How does a small helical protein hold on to a surface that is largely hydrocarbon but is interrupted by charged and polar groups? That is the problem posed by this site on an ArsR family transcriptional regulator from Bacillota. Its helices present leucines, valines, an isoleucine and a phenylalanine, with a lysine, an asparagine and a loop aspartate nearby. All structures and binding effects here come from computation, and none has been measured in a laboratory.

Target sequence: MDIRELADVFKVLGDPTRLQILTLLNVRDCCVCELVPLFGISQPAVSKHLARLRTVRLVTETRRGQWVFYSINRERLKEVVAAIDPLPGLSGPLKELANRGPAPMCSAEPATGTPAAGTPTAVIKGEVR

Starting minibinder: SNPSDREAINMIAMYTAIRAFKKGKSEKEVIRLARKALRENGFPGVSIKIIKLIVKFVKMILQ

Modelled complex:
Amino acid sequence: MDIRELADVFKVLGDPTRLQILTLLNVRDCCVCELVPLFGISQPAVSKHLARLRTVRLVTETRRGQWVFYSINRERLKEVVAAIDPLPGLSGPLKELANRGPAPMCSAEPATGTPAAGTPTAVIKGEVR
Amino acid sequence: SNPSDREAINMIAMYTAIRAFKKGKSEKEVIRLARKALRENGFPGVSIKIIKLIVKFVKMILQ
């Protein structure tokens, strides 16, 4: 799983209702009609949540006759954990950042967006060497 | 809260919870550590209900 896929998964997981749906589906497979009364929202809203979960493959859909059942995708969840647990450079770059003290969050972009002023002295600009 | 705050809250809490459970911490301790990590990273107002939901979700996926 690459970092873009992982970011998409976190966007989908950033909703309390979707986390609760996954917790229920870990107990057993459910159809949309079983989920609707548990959340106090409309059936189209539940279906939209399930569609977003399916888009990142956190759930799978199975037809059984006229019924559609949703199942939690445990293999995908293992992929998510594996992608988080050994995030490359998490022990190195994040420790380095934490040791530097606070930095402006708005300035976290790579150095390519600013025209170089030719340099004077400082390495602090990051564009001069 | 806005969508990028929710993404950050989930990342901080899930990362903290995964590491703490792998060190053998109890769920109660993991919730405390996740709350502390969120506070230290600029999210002191996250409800305990949301933190518990994220921690229980992590416990579920680590089994």

The binder meets the target with its first and third helices. Each variant is compared with the parent sequence, meaning the best design so far. Mutations always refer to the binder.

How does predicted affinity change with R6D and I61V together?

Prediction: It holds about steady, so the parent sequence stays. In helix 1, R6 lies against target G14 and hydrogen-bonds to its backbone, whereas the shorter D6 only grazes it. In helix 3, V61 keeps the contacts that I61 makes with target L77 and V81. The pose shifts, and the hydrogen bond appears dispensable in this pairing.

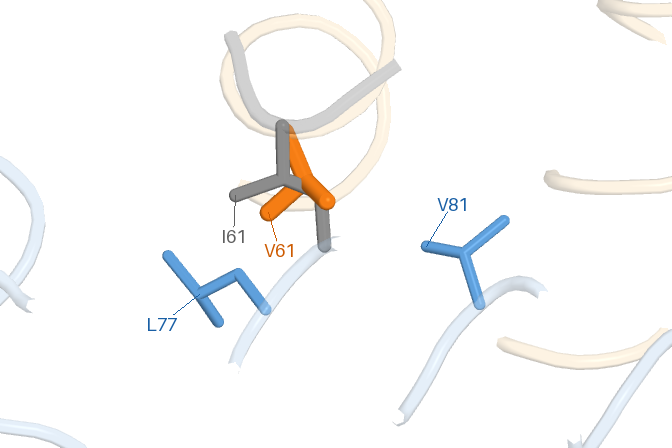
I61V beside target L77 and V81, with the old side chain gray, the new one orange and target residues blue. Here and below, any dashes link polar atoms that lie close in one sampled model; the text goes by what most predictions agree on, which may be fewer bonds.

Is I18A likely to hurt the interaction with the target?

Prediction: Yes, it likely does. I18, in helix 1, rests on target I84, and the alanine variant has no reliable modelled pose. A lone methyl group probably cannot fill the space that isoleucine occupies against this nonpolar neighbor.

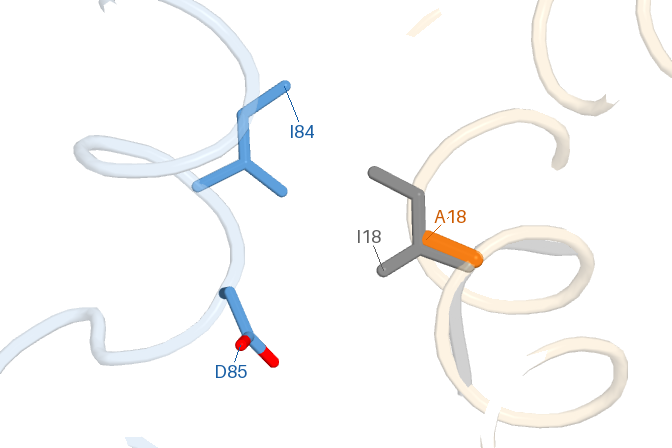
I18A near target I84 and D85, with the variant overlaid on the parent's pose.

How do E7D and F57L alter the interaction?

Prediction: The interaction is diminished, and the variant cannot be placed with confidence. E7 in helix 1 lies against target K11, while F57 in helix 3 sits among target L13, L19, L22 and L77. Both mutations keep the general chemistry but reduce the reach, and either could be responsible.

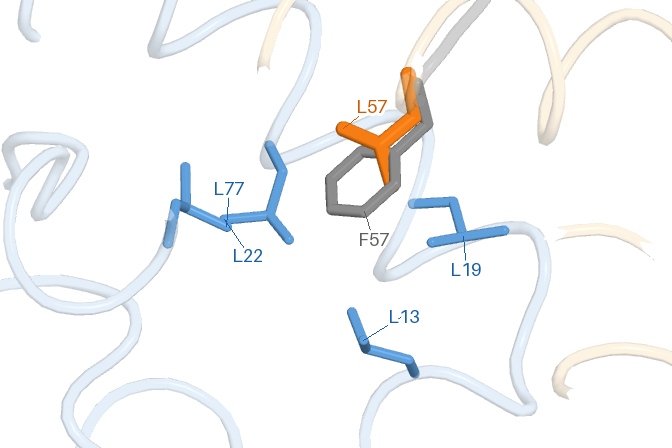
F57L among target L13, L19, L22 and L77, overlaid on the parent's pose.

What happens to predicted affinity with N10F and I61E?

Prediction: It falls, and no dependable pose emerges. N10F replaces a helix 1 amide that hydrogen-bonds to the backbone of target L13 with a bulky ring. I61E puts a carboxylate where isoleucine meets target L77 and V81. Crowding and a buried charge are both plausible costs, but this variant cannot separate them.

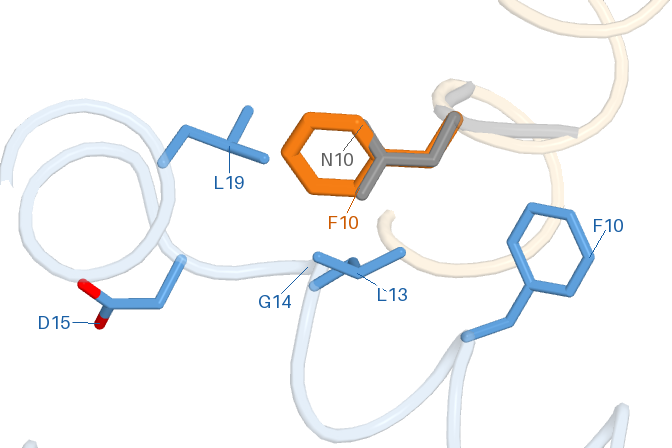
N10F near target F10, L13, G14, D15 and L19, overlaid on the parent's pose.

Would L53I be expected to weaken binding?

Prediction: No, binding probably stays about the same, and the mutation is not kept. L53 in helix 3 touches target P16, L19 and Q20, while I53 retains only L19. Elsewhere, binder Y15 gains a hydrogen bond to the backbone of target L87, and binder N41 meets target K95. These gains may offset the local loss.

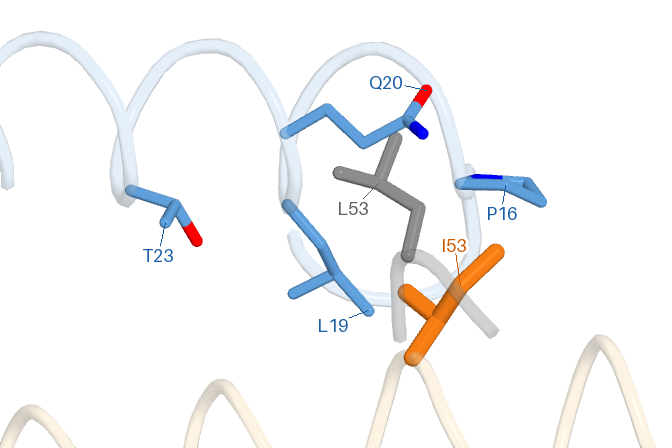
L53I beside target P16, L19, Q20 and T23.

What does M60L do to the interaction?

Prediction: The interaction is diminished. M60, near the end of helix 3, lies against target N26, and the leucine variant's placement is uncertain. Leucine is also hydrophobic but is shorter and branched, which suggests that shape matters here.

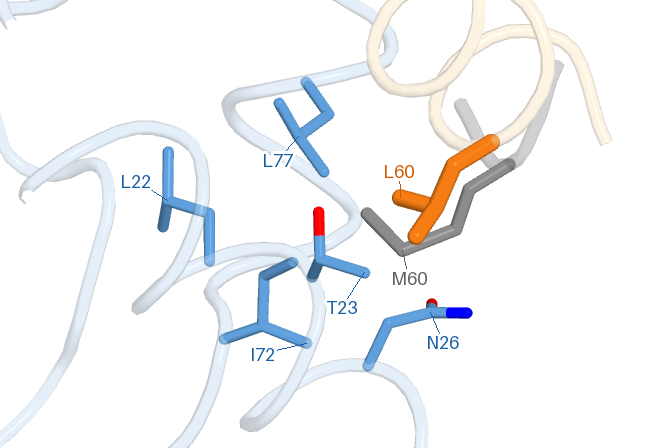
M60L with target L22, T23, N26, I72 and L77.

How does predicted affinity respond to M60K?

Prediction: It falls sharply, with no trustworthy pose. Lysine is long and unbranched like methionine, but ends in a positive charge. The space beside target N26 is bordered by nonpolar residues, which would probably compensate poorly for the water that this charge must shed.

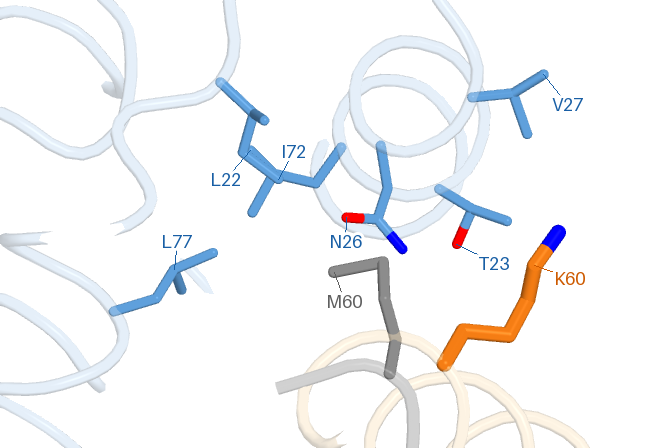
M60K with target L22, T23, N26, V27, I72 and L77.

Is M60Q likely to hurt the interaction?

Prediction: Yes, it likely hurts. Glutamine is neutral, close to methionine in length and able in principle to hydrogen-bond with target N26, yet no convincing pose results. Taken together, the mutations at position 60 suggest a need for a side chain that is both flexible and nonpolar.

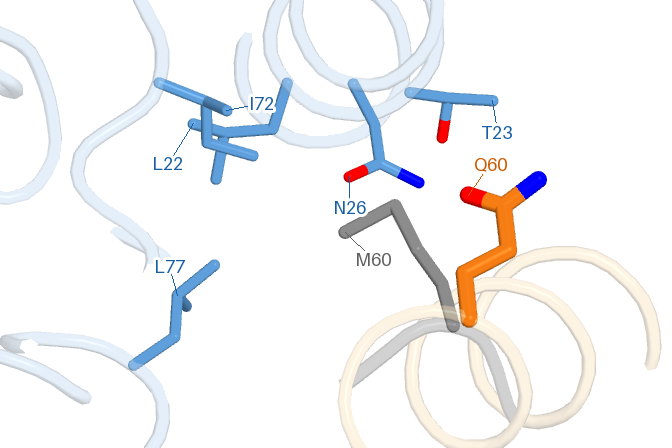
M60Q with target L22, T23, N26, I72 and L77.

How does I61T alter the interaction?

Prediction: The interaction is diminished, and the pose becomes uncertain. Threonine has nearly the shape of valine, which is tolerated alongside R6D, but carries a hydroxyl in place of a methyl. The likely difficulty is polarity, since the side chains of target L77 and V81 offer no hydrogen-bonding partner.

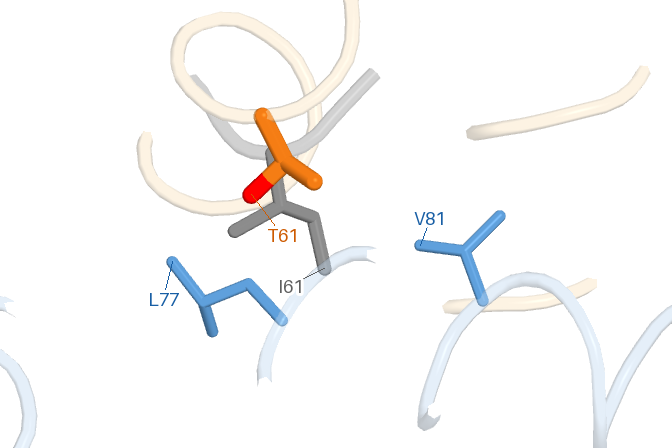
I61T beside target L77 and V81.

What change in predicted affinity follows from N10V?

Prediction: It rises greatly, and this variant becomes the parent sequence. The asparagine's hydrogen bond to the backbone of target L13 gives way to valine packing against target F10 and L13. The pose shifts, and binder M14 now also reaches target I84. Hydrophobic contact seems to be worth more here than a polar bond that must compete with water.

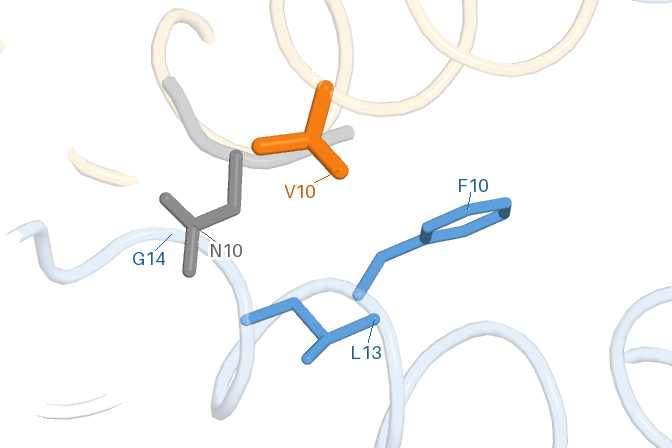
N10V beside target F10, L13 and G14.

With V10 in place, is M60K likely to hurt the interaction?

Prediction: Yes, it likely hurts badly. In this parent, M60 touches target I72 as well as N26, and lysine again leaves the pose unresolved. The improvement in helix 1 apparently does not make up for a charge at this spot in helix 3.

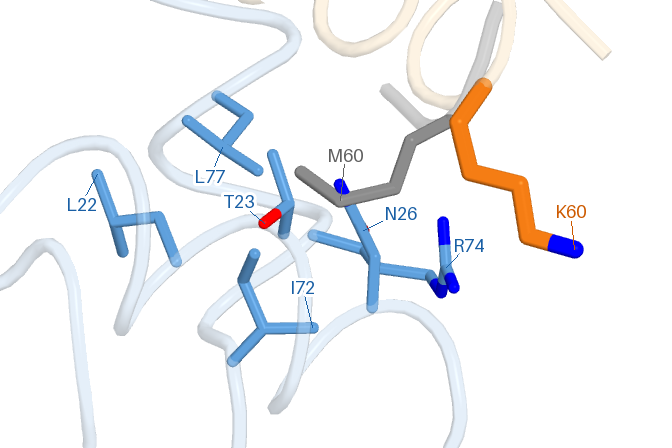
M60K with target L22, T23, N26, I72, R74 and L77.

How do I61V and L62E affect the interaction?

Prediction: It is greatly diminished, with no credible pose. In the parent, I61 covers target L77 and V81, and L62 also rests on V81. Because V61 is tolerated in an earlier variant, suspicion falls on the glutamate next to a nonpolar patch. The parent differs now, however, and L62E is not tested alone.

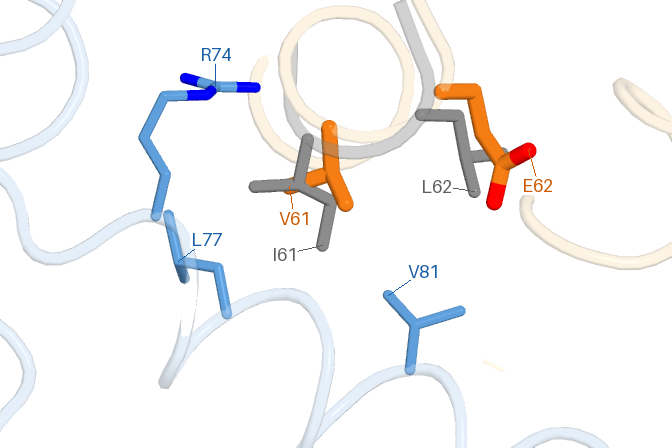
I61V and L62E near target R74, L77 and V81, overlaid on the parent's pose.

What does F57W do to predicted affinity?

Prediction: It falls steeply. F57 nestles among target L13, L19, L22 and L77, whereas the tryptophan variant finds no secure placement. The larger indole, with its polar NH, may fit poorly in a hollow that suits a phenyl ring.

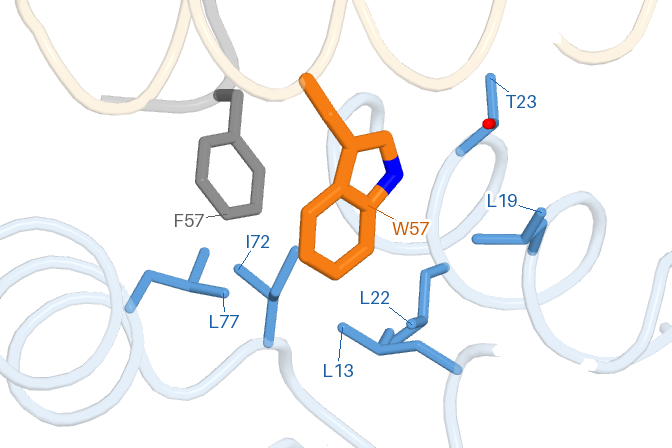
F57W among target L13, L19, L22, T23, I72 and L77.

Are P3D and M11R together likely to weaken binding?

Prediction: No, they should help, and both enter the parent sequence. P3, at the start of helix 1, has no consistent target contact, but D3 lies against target K11, where opposite charges may attract. R11 touches target F10 as M11 does, something arginine can do with its hydrocarbon stem or flat tip. As the pose shifts, binder Y15 leaves target L90, and binder R19 loses a hydrogen bond to the backbone of target D85. Neither mutation can be credited alone.

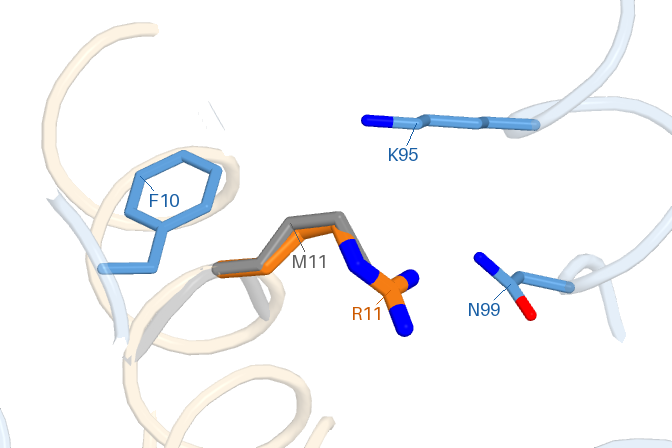
M11R with target F10, K95 and N99, the old binder overlaid on the new pose.

How does Y15R alter the interaction?

Prediction: The interaction is enhanced, and R15 is carried forward. In helix 1, arginine rests on target I84 just as tyrosine does. The pose shifts, and binder R19 gains a salt bridge to target D85. The benefit may therefore be indirect, coming from a better placed neighbor.

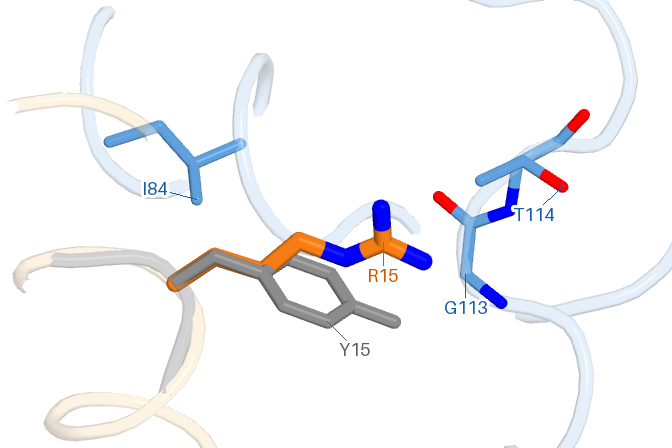
Y15R with target I84, G113 and T114, the old binder overlaid on the new pose.

How does predicted affinity change with V10M?

Prediction: It holds about steady, so valine stays. Methionine keeps the contacts with target F10 and L13 and extends to G14, with no clear benefit. The position seems to accept nonpolar side chains of more than one shape.

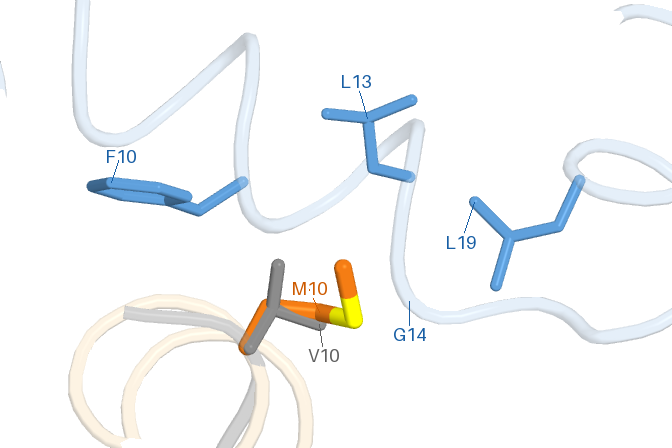
V10M beside target F10, L13, G14 and L19.

Are R11Y and F57W likely to hurt the interaction?

Prediction: Yes, they likely hurt severely. Y11 keeps the contact that R11 has with target F10. F57 in this parent touches target L13, L19 and L22, while W57 trades L19 for L77. The pose shifts, and target D85 loses both its contact with binder I18 and its salt bridge with binder R19. Tryptophan is the likelier cause, given its large predicted penalty alone, though tyrosine may contribute.

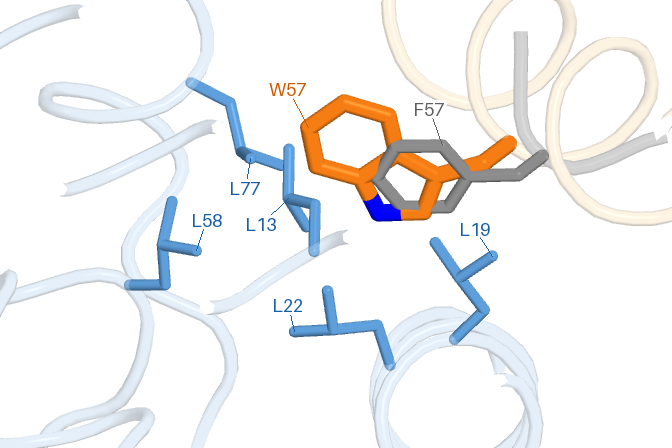
F57W among target L13, L19, L22, L58 and L77.

The best design overall carries P3D, N10V, M11R and Y15R. It is predicted to bind far better than the starting minibinder, and its interface is modelled with confidence.

Final sequence: SNDSDREAIVRIAMRTAIRAFKKGKSEKEVIRLARKALRENGFPGVSIKIIKLIVKFVKMILQ

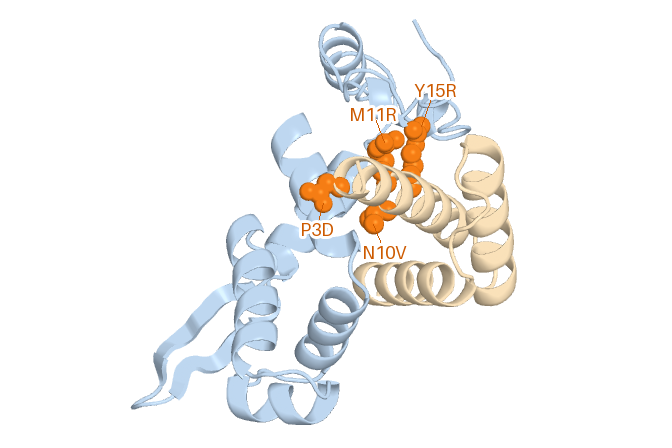
The final complex, with the target pale blue, the binder pale orange and side chains that differ from the start as orange spheres.

The predictions favor a well-fitted hydrophobic center with charges around it. On binder helix 1, that means valine or methionine at 10 against target F10 and L13, with M14 alongside and a substantial nonpolar residue such as I18 on target I84. At the margins, they favor D3 near target K11 in combination with R11 on target F10, and R15 on target I84. Binder R19 and K22 form modelled salt bridges with target D85.

On helix 3, the predictions favor phenylalanine at 57 among the target's leucines, methionine at 60 by target T23 and N26, and nonpolar residues at 61 and 62 over target L77 and V81. Position 53 accepts leucine or isoleucine. They disfavor alanine at 18, tryptophan at 57, leucine, glutamine or lysine at 60, and threonine at 61. Acidic residues at 61 or 62 also look risky, although that evidence comes only from paired mutations.